Antibody Fv design against 8-oxo-dGTP diphosphatase

The target was 8-oxo-dGTP diphosphatase from Moraxellaceae.

Target sequence: MSVISVVAAVIKHDDKYLCAQRKRSKFEYLSYKFEFPGGKVESNETHEQALHREILEELDAHIEIVSILKKIEHQYPDFKVHITFYRCSIYEKESIKKVEHNNLSWLTKQELHELDWAEADIPIIRLL

Starting Fv, numbered sequentially along each chain: VH: QVQLQESGPGLVKPSQTLSLTCSFSGFSFTIISVRVGWIRQPSGKGLEWLAYILVDDDKYYNPSLKSRLTISKDTSKNQVSLKITSVTAADTAVYFCARLPTNIILYWGQGTLVTVSS VL: DIQMTQSTSSLSASVGDRVTITCRASQRISHMLAWYQQKPGKAVKLLIYYIRKRFSGVPSRFSGSGSGTDYTLTISSLQQEDFATYFCQQGLGNTITFGQGTKLEIK

Folding the sequences together gives this model.
Amino acid sequence: MSVISVVAAVIKHDDKYLCAQRKRSKFEYLSYKFEFPGGKVESNETHEQALHREILEELDAHIEIVSILKKIEHQYPDFKVHITFYRCSIYEKESIKKVEHNNLSWLTKQELHELDWAEADIPIIRLL
Amino acid sequence: QVQLQESGPGLVKPSQTLSLTCSFSGFSFTIISVRVGWIRQPSGKGLEWLAYILVDDDKYYNPSLKSRLTISKDTSKNQVSLKITSVTAADTAVYFCARLPTNIILYWGQGTLVTVSS
Amino acid sequence: DIQMTQSTSSLSASVGDRVTITCRASQRISHMLAWYQQKPGKAVKLLIYYIRKRFSGVPSRFSGSGSGTDYTLTISSLQQEDFATYFCQQGLGNTITFGQGTKLEIK
Repeated sequence: MSVISVVAAVIKHDDKYLCAQRKRSKFEYLSYKFEFPGGKVESNETHEQALHREILEELDAHIEIVSILKKIEHQYPDFKVHITFYRCSIYEKESIKKVEHNNLSWLTKQELHELDWAEADIPIIRLL
Repeated sequence: QVQLQESGPGLVKPSQTLSLTCSFSGFSFTIISVRVGWIRQPSGKGLEWLAYILVDDDKYYNPSLKSRLTISKDTSKNQVSLKITSVTAADTAVYFCARLPTNIILYWGQGTLVTVSS
Repeated sequence: DIQMTQSTSSLSASVGDRVTITCRASQRISHMLAWYQQKPGKAVKLLIYYIRKRFSGVPSRFSGSGSGTDYTLTISSLQQEDFATYFCQQGLGNTITFGQGTKLEIK
């Protein structure tokens, strides 16, 4: 069973959090689910460098990584994931572009509970 | 606004220790991605990274110079310091302080010239 | 240790010209490529980071491109204030290395 190392950005601006809806996935448990944006750590990168790369690729944006929020280990039916979630900020919220996601939404912490989250991301909602 | 200002001795004799201080403002060592470091440039030559230090006191050095370098910080004074031991004429350069999240240098100081001469 | 090579040490051009400056890495460096501008006696300035992102306040005539080991900085219509030395830089992992610099001179 493979283990995937992932980084994710909890981007906060004006008391709202950026939430990204995945596109259709071959794995039904991830298809159209909401997540905090991020992705796999690749060879020779630090976790912070991987996060900056993923945010550039997915949002065409530059974030500031403020702190580690939480490390999560989650077992999906087809793979295990180790996710490091980082608290992040952004200077220009308007610079964000929807490049790889089905939808992007800025939501208050109360509103986060209304979304259909990927299971690995759910514990993060409680911490905000 | 981010500002970085270098302070150094101007002139150092060969074999002595060169000590540099960077005083900065407009940010503090509270964000884990913040790094402050040093780059130098000999006259008419290219740029050479020396070291950087993080909030948690992790330190990274240019491998070719590591045995001669010591970087340190004083968070209460918003200062980062660099020492270079056993200097020679090859250490004559302009020394820049820099703020560099994730190893991209966003902000550079104006630089301070250090000359190593008898 | 990752080496960055700027094979051209100086380049002559006229105002209005399109200029390209090249940089080669000794191995793949992911997105960790930046370009800096330095004028004599002045502070170094960031122009482009993550290969193609312009830093705040950088004119749109500056653009970056490349992948793998080969990278370029392009100035689409050279202005008088653009005569300077340009450095590429890699920052993958925990180390930083610069190219030797390319001096852009008036023709």

All structures and binding effects described here were computed rather than measured, and may be mistaken.

1. The first mutant combined heavy I31->S, heavy L54->Q and light K53->Y. Heavy I31 had rested against target E64 and V66, heavy L54 had no steady contact, and light K53 had touched target L56 and held D60 through a salt bridge and a hydrogen bond to its backbone. The result was a large predicted loss against the starting design. No reliable pose emerged, though lost packing and charge pairing may both have contributed.

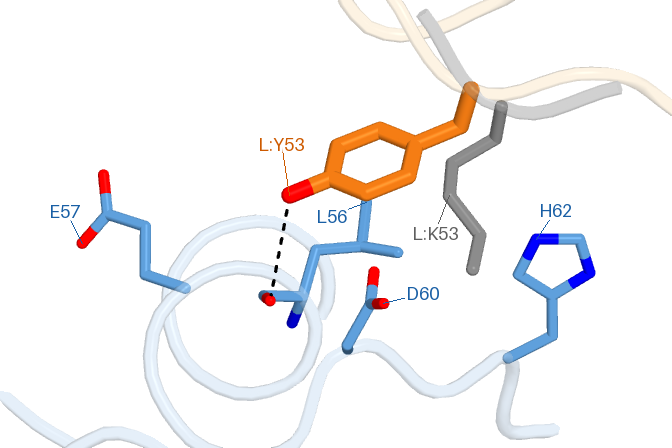
Light K53->Y near target L56, E57, D60 and H62, with the old side chain gray, the new one orange and target residues blue. Here and below, any dashes link polar atoms that lie close in one sampled model; the description keeps to bonds found in a majority of the models.

2. Heavy I32->K was paired with light H31->D. The isoleucine had packed against target V66, S67 and Y86, with a backbone hydrogen bond to V66; the histidine had touched target Q49 and R53 and bonded to the Q49 backbone. This mutant was expected to be a much weaker binder. It could not be placed with confidence, perhaps because charged groups were costly to bury at these sites.

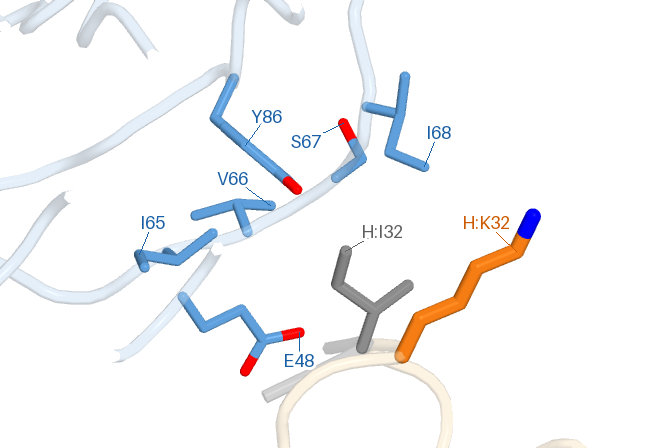
Heavy I32->K, laid onto the earlier design's pose, near target V66, S67 and Y86.

3. Heavy R99->K and light Y50->L replaced an arginine salt-bridged to target E64 and a tyrosine that lay against target H52 and L56, hydrogen-bonding to H52. A predicted loss followed. The pose was uncertain; lysine's shorter reach or the missing aromatic ring could have been responsible.

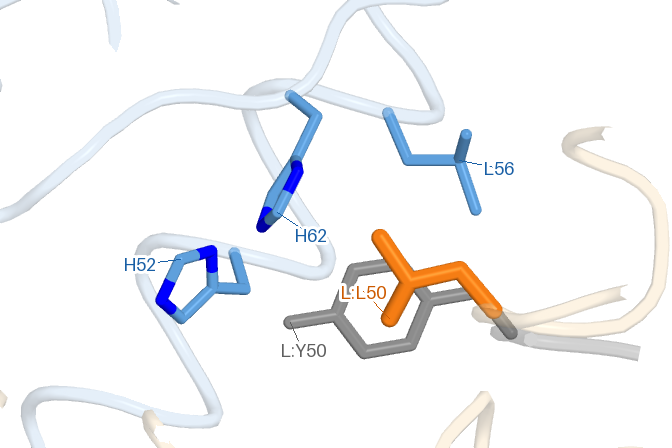
Light Y50->L near target H52, L56 and H62.

4. Heavy N103->H came with light S30->K and G91->L. Heavy N103 had grazed target Q49, light S30 had grazed target E45 and R53, and the light G91 backbone had hydrogen-bonded to target Q49. Together they gave a large predicted loss. There was no dependable pose, but leucine may not have fitted where glycine approached the target so closely.

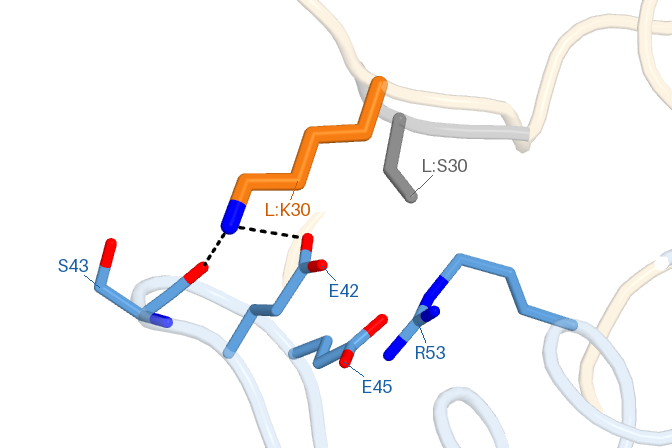
Light S30->K near target E42, S43, E45 and R53.

5. This mutant carried heavy I32->L with light H31->F and K53->R. The old residues had contacted, respectively, target V66, S67 and Y86; Q49 and R53; and L56 and D60. It was expected to be a stronger binder and became the running best. Heavy L32 kept the backbone bond to target V66 and packed against E48, S67 and Y86. Light F31 lay against target Q49, H52 and R53, while light R53 bonded to the target D60 backbone. Better hydrophobic fit was a plausible cause, although no mutation was tested alone.

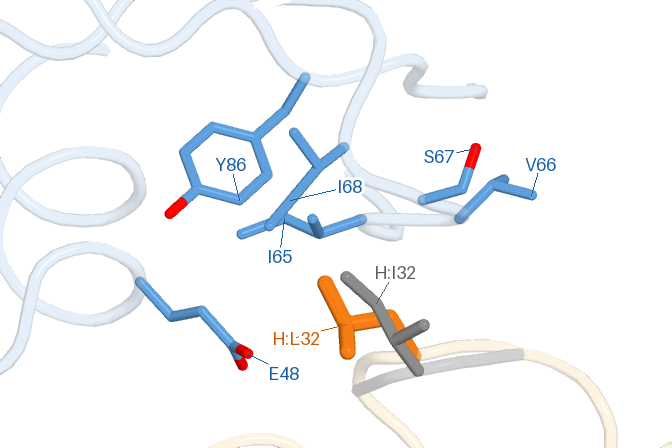
Heavy I32->L near target E48, V66, S67 and Y86.

6. Heavy I31->T altered a residue resting on target V66, and heavy D58->E one without steady contact. A predicted gain made this the running best. Heavy T31 kept that packing and hydrogen-bonded to target E64, while heavy E58 found no partner. Heavy L32 added packing against target I65 and V66, although heavy S33 lost its packing on target I65, heavy R99 its salt bridge and light Y50 its hydrogen bond. Threonine probably suited a site bordered by both a carboxylate and a hydrophobic side chain.

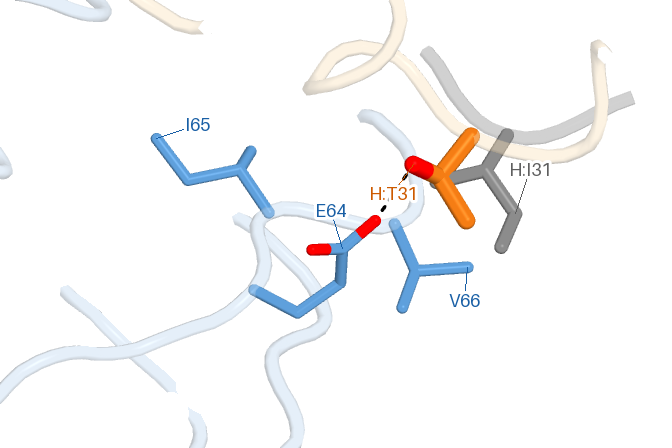
Heavy I31->T near target E64, I65 and V66.

7. Heavy T31->L and N103->R were combined with light R53->S and N94->Q. Heavy T31 had engaged target E64 and V66, and light R53 by now touched target L56 and salt-bridged to D60. Heavy N103 and light N94 had only brushed target Q49 and T46, respectively. The predicted loss was large. No trustworthy pose was found, though removing polar partners from two target carboxylates may have mattered.

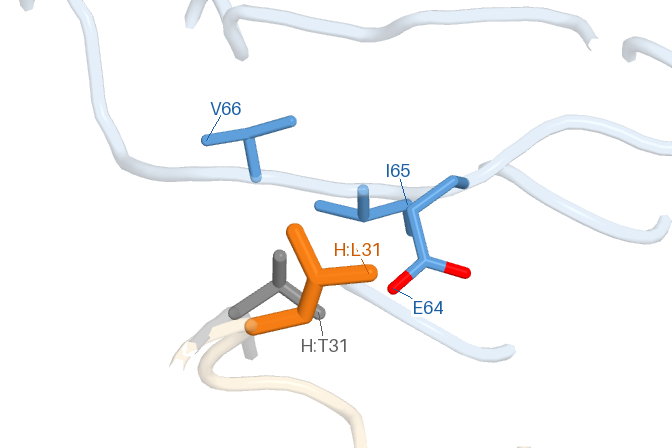
Heavy T31->L, laid onto the earlier design's pose, near target E64, I65 and V66.

8. Light Y49->Q changed a framework tyrosine that packed against and hydrogen-bonded to target H62, while light Y50->F changed its neighbor on target L56. Predicted binding was essentially unchanged, and the running best stood. Light Q49 scarcely reached target H62, but light F50 touched both L56 and H62, possibly compensating.

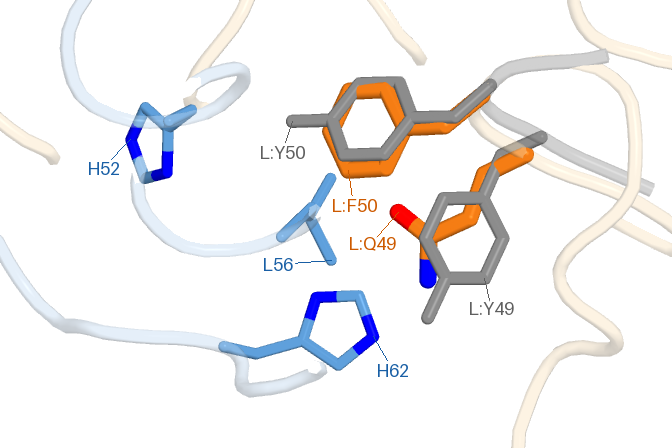
Light Y50->F and Y49->Q near target H52, L56 and H62.

9. Heavy P101->F and T102->N accompanied light F31->Y and R53->Y. Heavy P101 had lacked steady contact, heavy T102 had touched target H52, light F31 target Q49 and R53, and light R53 target L56 and D60. Expected to be a stronger binder, this mutant became the running best. Heavy F101 packed against target H52 and E64, heavy N102 stayed on H52, and heavy R35 gained a salt bridge to target E48. Light Y31 covered target Q49, H52, R53 and L56 and bonded to the Q49 backbone; light Y53 met target L56 and H62. Broader aromatic coverage of the helix likely helped. Light Y53 had also appeared in mutant 1, suggesting that the earlier loss depended on its companions or background.

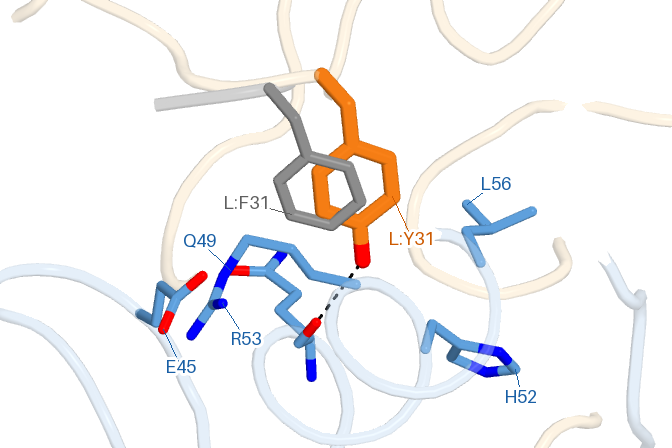
Light F31->Y near target Q49, H52, R53 and L56.

10. Heavy S33->T joined light Y49->F and L92->F. The serine had touched target E64 and bonded to the I65 backbone, the tyrosine had bonded to target H62, and the leucine had rested on target N44 and E45. The outcome was a predicted loss. Most contacts survived and light Y50 reached target H62, but heavy T33 no longer touched target E64, light F49 lacked the hydrogen bond, and heavy R35 lost its salt bridge. These small costs may have added up.

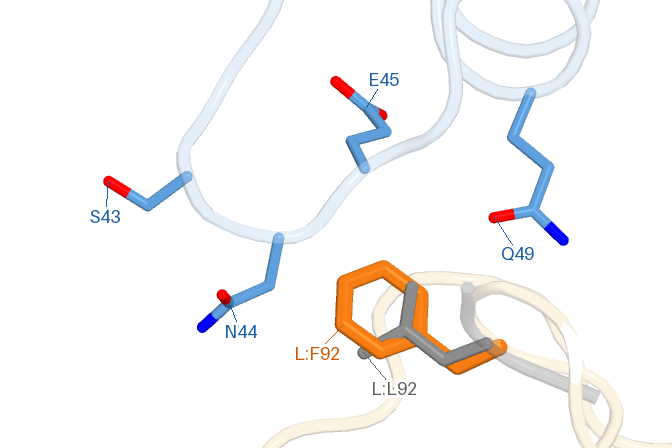
Light L92->F near target S43, N44, E45 and Q49.

11. Heavy L32->F and light Y50->I came next. The leucine had paired with the backbone of target I65 and V66 and packed against both, plus S67 and Y86; the tyrosine had touched target L56. A much weaker binder was expected. Its placement was unresolved, but phenylalanine may have crowded the strand pairing, and light position 50 had lost its ring, as in mutant 3.

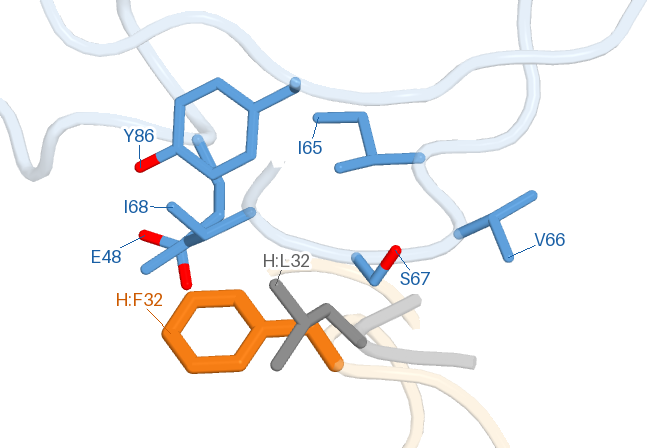
Heavy L32->F, laid onto the earlier design's pose, near target I65, V66, S67 and Y86.

12. Heavy V34->Q and light M32->L replaced a valine that just reached target E64 and a methionine lying against target Q49. They brought a predicted gain and entered the running best. Heavy Q34 hydrogen-bonded to target E64, light L32 kept the methionine's contact, and heavy S33 gained a hydrogen bond to target H52. The added bonds offered a likely explanation, though the leucine may also have contributed.

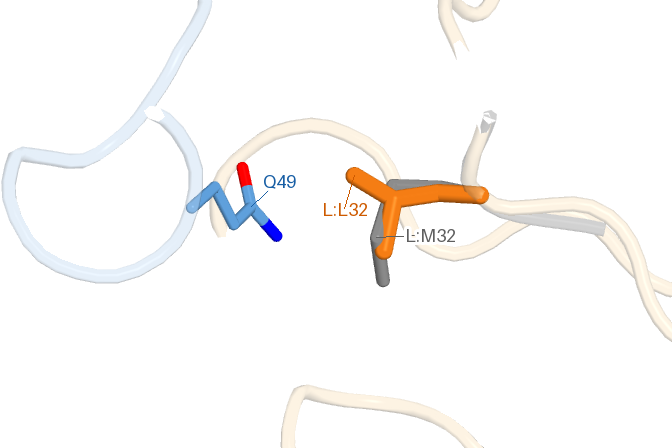
Light M32->L near target Q49.

13. Heavy Q34->G was made with light Y31->F, G91->R and G93->Y. The glutamine had bonded to target E64, and all three light residues had hydrogen-bonded to target Q49, the glycines through their backbones. This produced a large predicted loss. No convincing pose remained; two side-chain donors were gone, and bulk at the glycines may have displaced the loop, consistent with mutant 4.

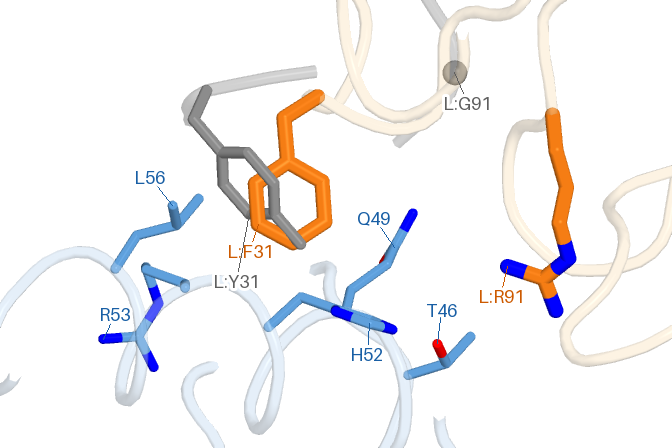
Light Y31->F and G91->R near target T46, Q49, H52, R53 and L56.

14. Heavy T30->N and D56->N changed a residue skimming target V66 and another with no steady contact. Predicted binding stayed about level, so neither was kept. Both new residues remained peripheral, which probably explained the result, although light Y31 lost its packing against target H52.

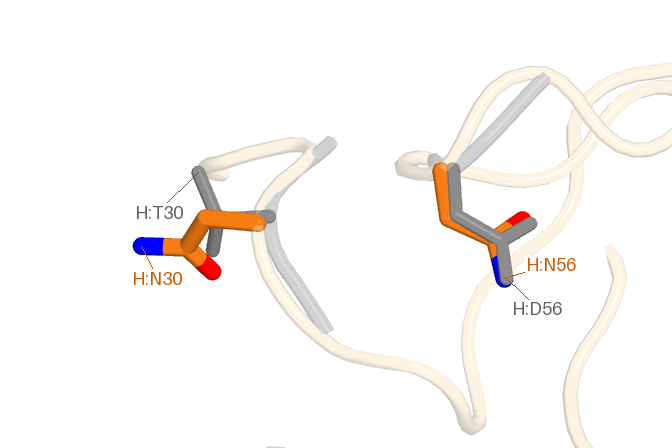
Heavy T30->N and D56->N, with no target residue close enough to be drawn.

15. Heavy T31->A and F101->E were combined with light Y31->F. Heavy T31 had bonded to target E64 and touched V66, heavy F101 had packed against target H52 and E64, and light Y31 had covered the helix and bonded to target Q49. The mutant was expected to be a weaker binder. Heavy A31 merely touched target E64, heavy E101 put a negative charge beside that same carboxylate, and light F31 kept its packing without the hydrogen bond. Heavy L32 lost packing on target V66, and heavy S33 traded its bond to target H52 for packing on I65. Repulsion and lost hydrogen bonds were the likely causes.

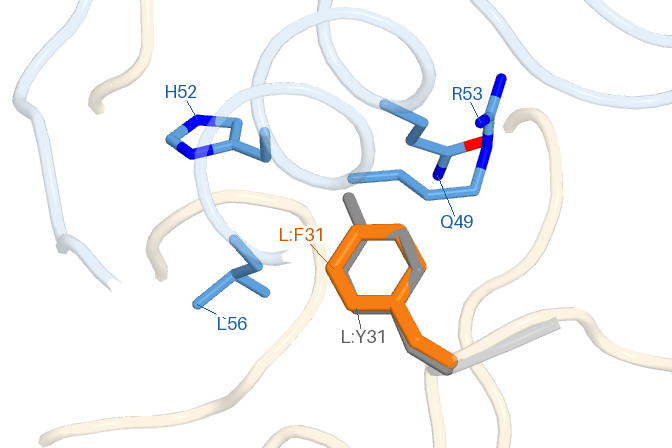
Light Y31->F near target Q49, H52, R53 and L56.

Mutant 12 was the overall best, with a confidently modelled interface and a large predicted gain over the start. It carried heavy I31->T, I32->L, V34->Q, D58->E, P101->F and T102->N, with light H31->Y, M32->L and K53->Y.

Final Fv: VH: QVQLQESGPGLVKPSQTLSLTCSFSGFSFTTLSQRVGWIRQPSGKGLEWLAYILVDDEKYYNPSLKSRLTISKDTSKNQVSLKITSVTAADTAVYFCARLFNNIILYWGQGTLVTVSS VL: DIQMTQSTSSLSASVGDRVTITCRASQRISYLLAWYQQKPGKAVKLLIYYIRYRFSGVPSRFSGSGSGTDYTLTISSLQQEDFATYFCQQGLGNTITFGQGTKLEIK

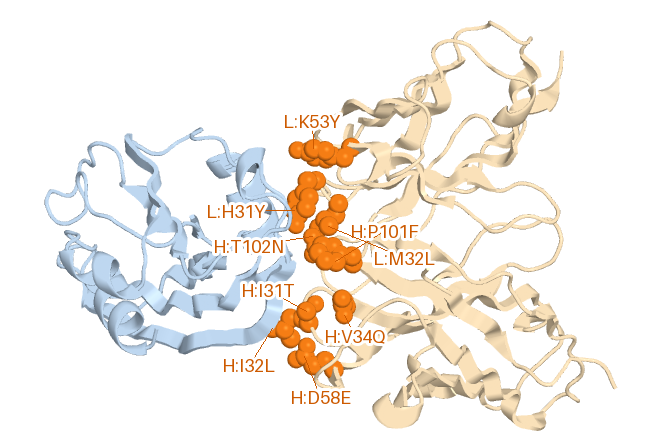
The final complex, with the target pale blue, the binder pale orange and side chains that differ from the start as orange spheres.

The predictions favored a binder that paired with the target strand at E64 to S67 and covered the helix from Q49 to L56. On the strand, they favored aliphatic leucine at heavy 32, backbone bonds from heavy 32 and 33, and neutral hydrogen-bond donors at heavy 31 and 34 facing target E64. Around the helix and target H62, they favored aromatic rings at heavy 101 and light 31, 50 and 53, with glycines at light 91 and 93 offering their backbones to target Q49. Because mutations came in groups, the warnings were inferences: avoid charge or a large ring at heavy 32, an acid beside target E64, aliphatic residues at light 50, and bulk in place of those glycines.